Engineer: A leucine on a helix, next to acidic side chains, marks this site on the target, a capsular polysaccharide biosynthesis protein. The binder is a 63-residue minibinder.

Target sequence: MKKLIVDLDGTLTQANTSDYRNVLPRLDVIEQLREYHQLGFEIVISTARNMRTYEGNVGKINIHTLPIITEWLDKHQVPYDEILVGKPWCGHDGFYIDDRAVRPSEFASMNLEEIHQLFEKEKSCS

Starting binder: NNETYDLGPDYRLILEASKKRLPDGSIKYYAHLFDKKTDDWLATIIFVVDKDGNVTLVSEIRN

Predicted starting complex, target first:
Amino acid sequence: MKKLIVDLDGTLTQANTSDYRNVLPRLDVIEQLREYHQLGFEIVISTARNMRTYEGNVGKINIHTLPIITEWLDKHQVPYDEILVGKPWCGHDGFYIDDRAVRPSEFASMNLEEIHQLFEKEKSCS
Amino acid sequence: NNETYDLGPDYRLILEASKKRLPDGSIKYYAHLFDKKTDDWLATIIFVVDKDGNVTLVSEIRN
Repeated sequence: MKKLIVDLDGTLTQANTSDYRNVLPRLDVIEQLREYHQLGFEIVISTARNMRTYEGNVGKINIHTLPIITEWLDKHQVPYDEILVGKPWCGHDGFYIDDRAVRPSEFASMNLEEIHQLFEKEKSCS
Repeated sequence: NNETYDLGPDYRLILEASKKRLPDGSIKYYAHLFDKKTDDWLATIIFVVDKDGNVTLVSEIRN
């Protein structure tokens, strides 16, 4: 089994904060994601969208945010097999750390062998 | 790197170049079409410009 766990805002969407229905897609990332999906990777969208707005209330996110997410993903023909709302929000100045993560720009421009070399480099630092 | 173009009374276009390198030196572009009145996204046109300036339409994604 092989999965890609993919962020939404700033990863599949271009960075902006105004109109979720009309936000532009990061097409370089989405095109690469389609390639991986055709190679048999399962695609899981994992998003913190509106976690601040609804104070962590996933029930409200399911009602108010998730339909807008699915509409946008379908409109831009983003492949997905699962959507996980309720990803922990990093706050205003926080960030995620993970030894198996790549930046969206790296994902879009690098092949699988190059990405694996990034992970091997991280292992050598430990 | 996005450039905005006025396409008459009804439409605005945002043009961006793909950051991926194509093997033959061509550049892929994404042209995003918007309704000027509502700011609604209407479509994205994907095309490639080769090193000689020839334009090839790749696809279109409509709202």

Analyst: That leucine is the target's L27, and the binder's Y30 rests against it while hydrogen bonding to the target's D28 and E31. All structures and binding outcomes here are computed from models, not measured. Each step starts from the parent, the best design so far.

Engineer: The binder's S18, in a loop, hydrogen bonds to the target's D28. Does S18->K tend to improve or spoil binding?

Analyst: It seems to do neither in the prediction, so the parent stays. K18 forms a salt bridge with the target's D28 but also approaches its positive R26. Attraction and repulsion may roughly cancel.

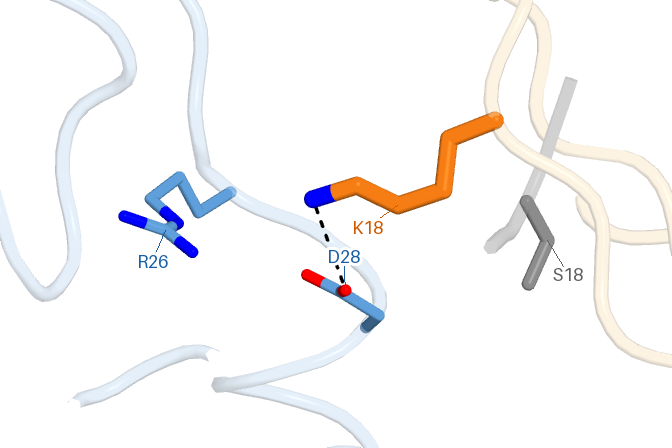
S18->K beside target R26 and D28, with the old side chain gray, the new one orange and target residues blue. Dashes in these pictures mark polar contacts in a single prediction; the text counts only contacts that most of the models share.

Engineer: The binder's K19 makes a backbone hydrogen bond with target D28, its strand residue K28 forms a salt bridge with target E31, and its terminal N63 touches target K75. What is the expected outcome of K19->R + K28->Y + N63->D?

Analyst: Binding is likely impaired relative to the parent, which stays. The variant cannot be placed reliably on the target, so its contacts are unknown. Removing the salt bridge is a plausible cost, but no mutation is isolated.

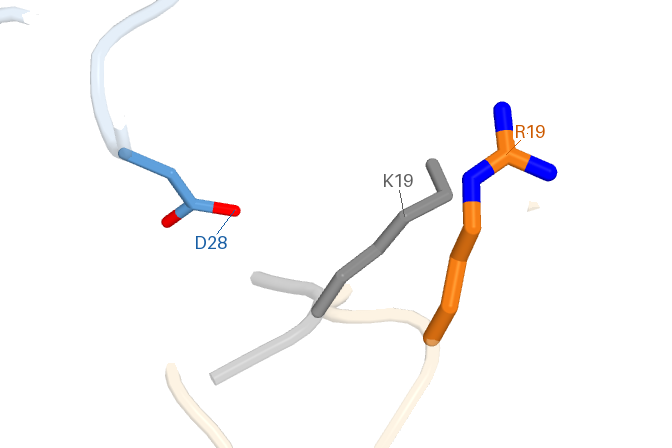
K19->R near target D28, with the variant laid onto the parent's pose.

Engineer: Say we put T44->D into the binder, where the threonine sits on a strand and only grazes target L27. Gain, loss or no real change?

Analyst: A large predicted gain, and this becomes the parent. D44 lies against the target's P25 and L27, while the binder's E16 gains contact with target R26 and the backbone of L27. The binder may seat better along this stretch, though these contacts do not explain why an acid suits it.

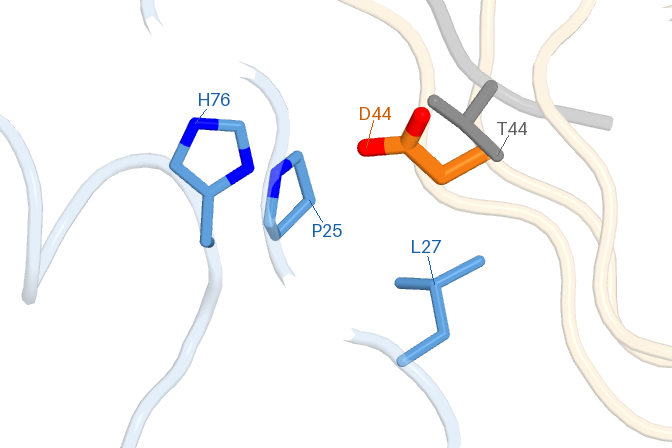
T44->D with target P25, L27 and H76.

Engineer: The binder's loop residue E16 touches target R26 and hydrogen bonds to Q14 and the backbone of L27 and D28, close to D28's negative charge. The binder's strand residues R21 and S59 have no lasting target contact. Would E16->Q + R21->E + S59->Y make it bind any differently?

Analyst: Yes, more strongly by prediction, and all three carry forward. Q16 now hydrogen bonds to target D28 without the charge conflict, as a neutral amide can. Y59 hydrogen bonds to the target's R34 and Q77, while E21 finds no steady partner. Less repulsion or the added contacts could be responsible; this step cannot separate them.

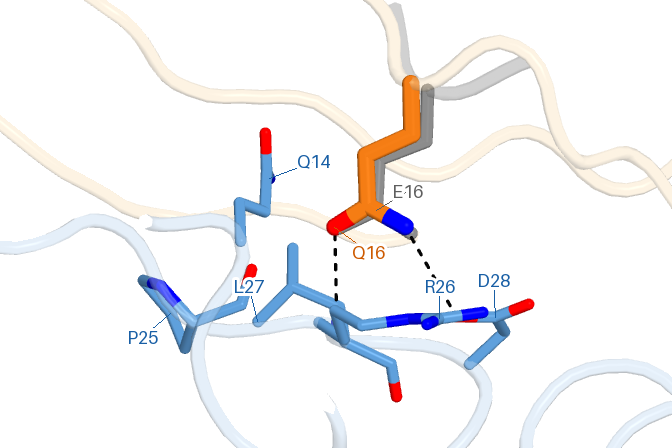
E16->Q with target Q14, R26, L27 and D28.

Engineer: The binder's N2, in a loop, now hydrogen bonds to target Q14. Does N2->Y leave the target bound more firmly?

Analyst: No, less firmly in the model, so N2 stays. Y2 still bonds to target Q14 and also leans on it, but the binder's H32 loses its own bond to that glutamine. The bulky ring may disturb the local arrangement.

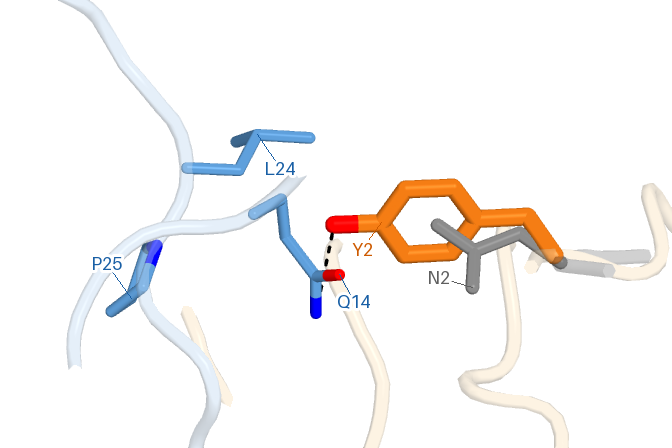
N2->Y with target Q14, L24 and P25.

Engineer: Besides N2 with its bond to target Q14, the binder has strand residues A31, just brushing target L27, and I61, against target H76 and Q77. Does N2->H + A31->F + I61->Y tend to improve or spoil binding?

Analyst: It is predicted to spoil it badly, and the parent stands. H2 loses steady contact, F31 still hardly reaches the target, and Y61 shifts to target K75 and H76. The binder's Q16, S18 and Y59 also give up hydrogen bonds. Added bulk may displace the interface, but no single mutation can be blamed.

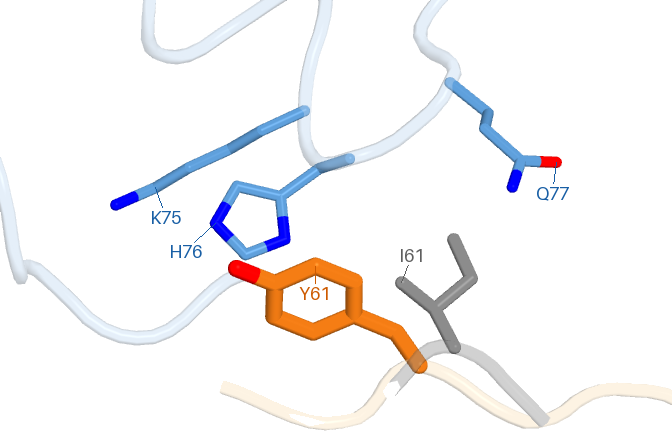
I61->Y with target K75, H76 and Q77.

Engineer: The binder's I46, on a strand, rests against target E31. What should we expect from I46->V?

Analyst: Predicted binding is impaired relative to the parent, so I46 stays. Valine, a carbon smaller, scarcely reaches target L27 and E31, and the binder's Y59 and I61 lose contacts too. Isoleucine probably fills space that supports this side of the interface.

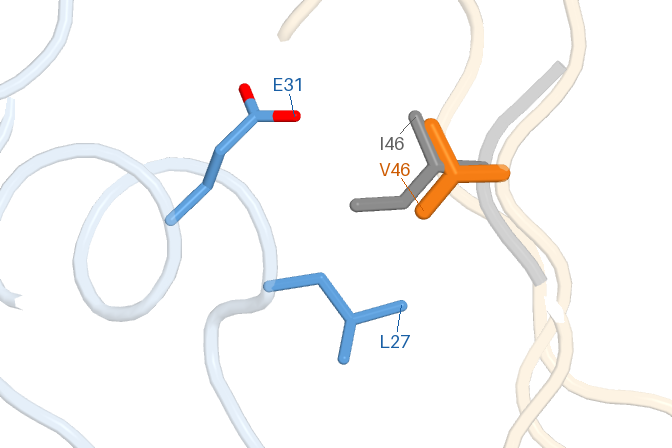
I46->V with target L27 and E31.

Engineer: Say we introduce D44->W, replacing the binder aspartate that lies against target P25 and L27. Gain, loss or no real change?

Analyst: A large predicted loss, so D44 stays. W44 touches target L27 and R34 but leaves P25, and the binder's W41 comes away from target N22, V23 and L24. The big ring seems to pry that neighboring patch apart.

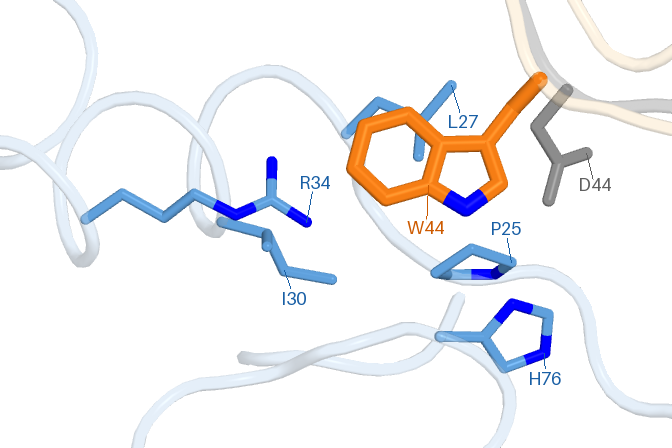
D44->W with target P25, L27, I30, R34 and H76.

Engineer: The binder's Y30, on a strand, covers target L27, D28 and E31 and hydrogen bonds to E31. Its N2 still meets target Q14, and its D44 target P25 and L27. Would N2->Q + Y30->K + D44->A bind any differently from the parent?

Analyst: Yes, far more weakly by prediction, and nothing carries forward. No dependable bound arrangement emerges. Losing the tyrosine's broad ring, the aspartate or both could account for it.

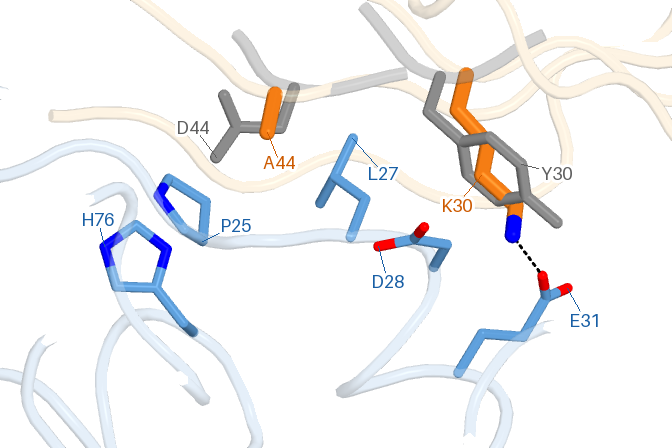
Y30->K + D44->A with target P25, L27, D28, E31 and H76.

Engineer: The binder's H32, on the same strand as Y30, sits against target L24, P25 and L27 and hydrogen bonds to target Q14. Does H32->F hold the target more firmly?

Analyst: Yes, more firmly in the model, and it becomes the parent. F32 covers the same nonpolar residues without the hydrogen bond, and the binder's W41 regains target K75. A patch of leucine and proline probably prefers a hydrocarbon to histidine's polar ring.

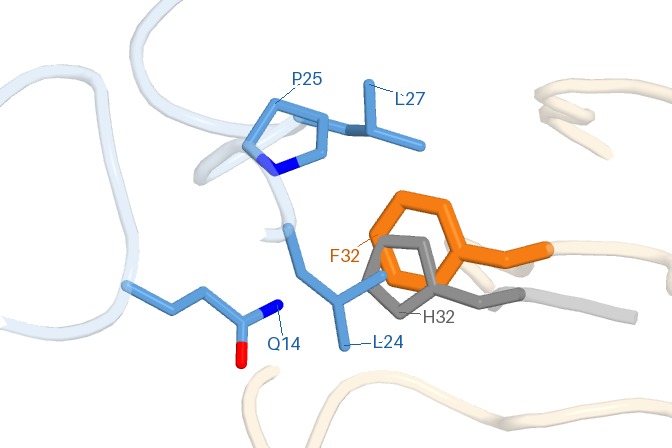
H32->F with target Q14, L24, P25 and L27.

Engineer: With F32 on that patch, the binder's Y59 bonds to target R34 and Q77, and its N63 only skims target K75. Does F32->L + Y59->R + N63->L tend to improve or spoil binding?

Analyst: It tends to spoil predicted binding, so the parent stays. L32 keeps the patch, and L63 reaches target K75 and H76. R59 pairs with target E31 but sits near the positive R34, while the binder's K28 loses its bridge to E31. Charge competition may be the cost, though the mutations are not tested separately.

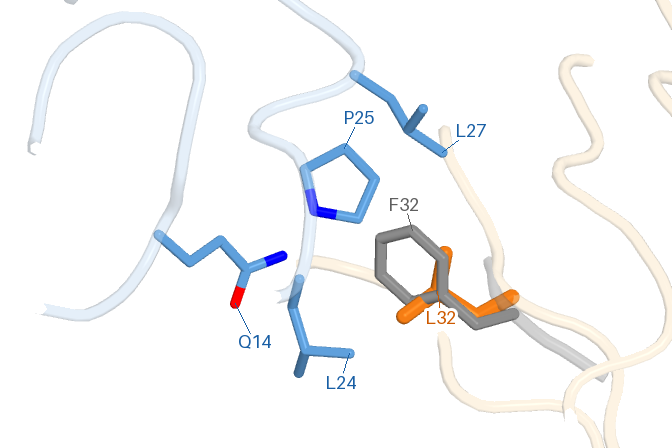
F32->L with target Q14, L24, P25 and L27.

Engineer: The binder's S18 bonds to target D28, its I46 rests on target E31, and its N63 hardly meets target K75. What is the expected outcome of S18->R + I46->K + N63->E?

Analyst: Binding is predicted to be severely impaired, and the parent remains. K46 forms a salt bridge with target E31 but lies near target R34, R18 lies near target R26, and E63 has no stable contact. The binder's W41 also loses part of its footprint. The target's acids have arginines beside them, which may make added positive charge a poor trade.

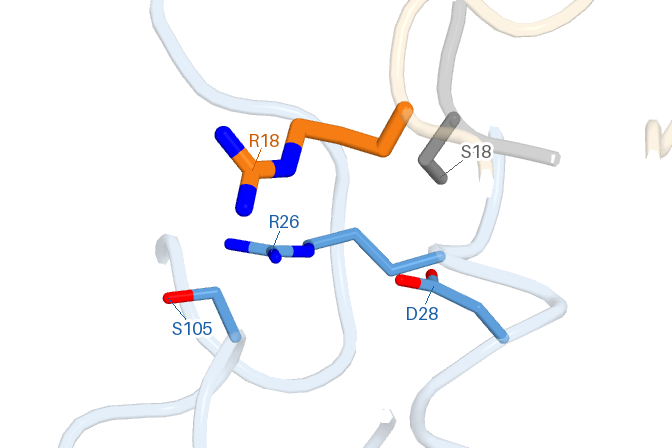
S18->R with target R26, D28 and S105.

Engineer: The binder's Q16 touches target R26 and hydrogen bonds to target D28 and the L27 backbone. Say we make Q16->Y. Gain, loss or no real change?

Analyst: A large computed loss, so Q16 stays. Y16 merely leans on target D28, without those hydrogen bonds, and the binder's N2 loses target Q14. A rigid ring probably cannot reach the backbone as glutamine, or the earlier glutamate, can.

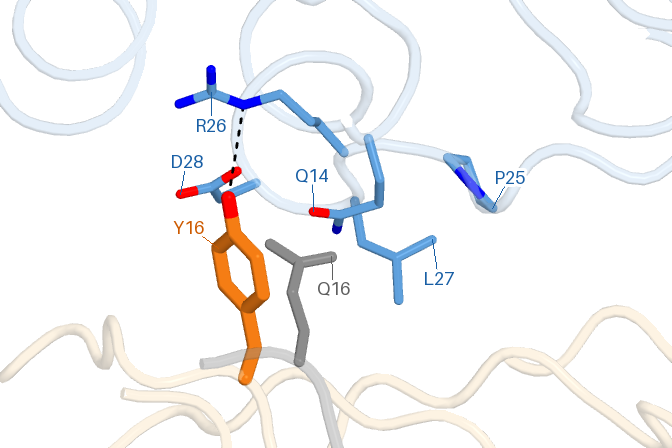
Q16->Y with target Q14, R26, L27 and D28.

Engineer: In this parent, the binder's D44 touches target L27 and hydrogen bonds to target H76. Would D44->A alone make it bind any differently?

Analyst: Yes, much more weakly by prediction, with no trustworthy placement on the target. D44 stays. Threonine, tryptophan and alanine all fare far worse than aspartate, which suggests a need for its compact shape and a carboxylate able to reach the target's H76.

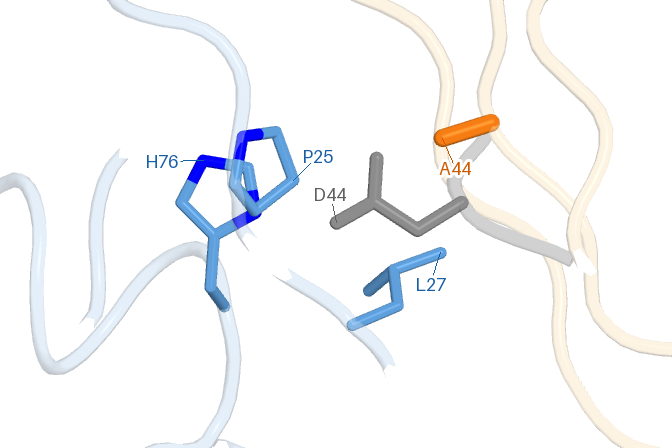
D44->A with target P25, L27 and H76.

Engineer: The binder's Y59 lies against target R34 and hydrogen bonds to it and to target Q77. Does the reversion Y59->S leave the target bound more firmly?

Analyst: No, about as firmly in the model, and the parent keeps Y59. Serine makes no lasting contact, so the tyrosine's bonds seem to add little overall. That points to E16->Q as the likelier source of the earlier joint gain, although R21->E is not excluded.

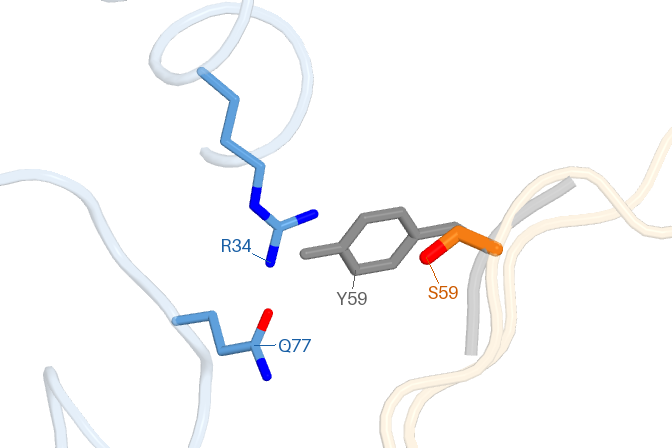
Y59->S with target R34 and Q77.

Engineer: The binder's F32 covers target L24, P25 and L27. Does F32->V tend to improve or spoil binding?

Analyst: It is predicted to do neither, so F32 stays. V32 still touches target L24 and P25, and the binder's I14 and F34 meet L24 as its W41 withdraws. Since valine roughly matches phenylalanine, which beats histidine, nonpolar character seems to matter more than a ring.

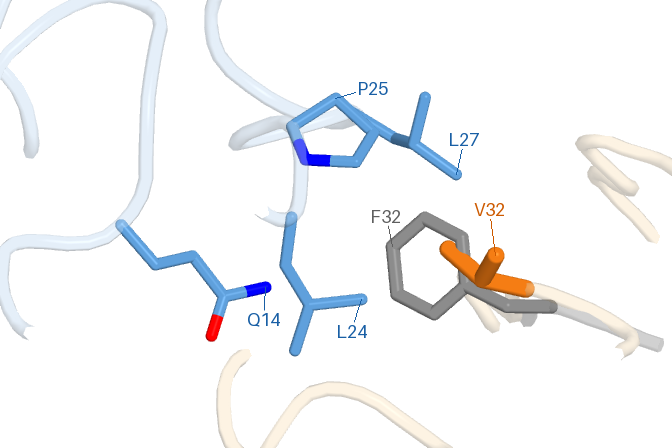
F32->V with target Q14, L24, P25 and L27.

Engineer: Which design comes out best overall?

Analyst: The one carrying E16->Q + R21->E + H32->F + T44->D + S59->Y. It is predicted to bind far better than the start, and its interface is modelled with confidence.

Final binder: NNETYDLGPDYRLILQASKKELPDGSIKYYAFLFDKKTDDWLADIIFVVDKDGNVTLVYEIRN

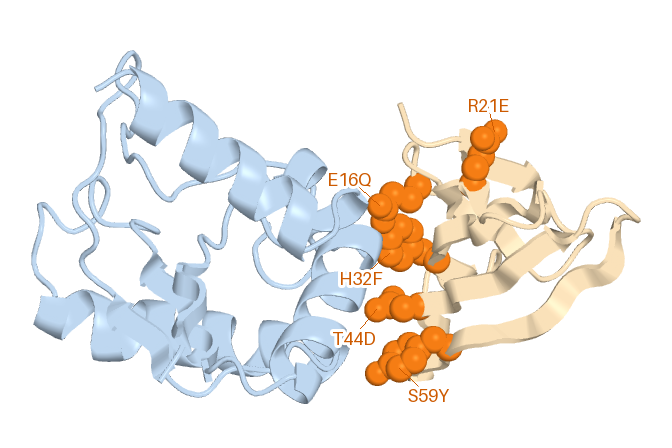
The final complex, with the target pale blue, the binder pale orange and side chains that differ from the start as orange spheres.

Engineer: What does this target want from a binder?

Analyst: The predictions favor a close fit around the target's L27. On the binder, that means aspartate at 44, near target H76, and a slender hydrogen-bonding side chain such as glutamine at 16, facing target D28 and the L27 backbone. They also favor a nonpolar residue at 32, isoleucine over valine at 46, and asparagine over tyrosine at 2. The binder's Y30 and W41 supply broad contact and its K28 a salt bridge, though none is tested alone. Position 59 accepts tyrosine or serine.

They disfavor large rings at binder positions 16 and 44, and trimming 44 or 46. New positive charges aimed at the target's D28 and E31 bring no predicted gain in any variant here, probably because its R26 and R34 stand so close.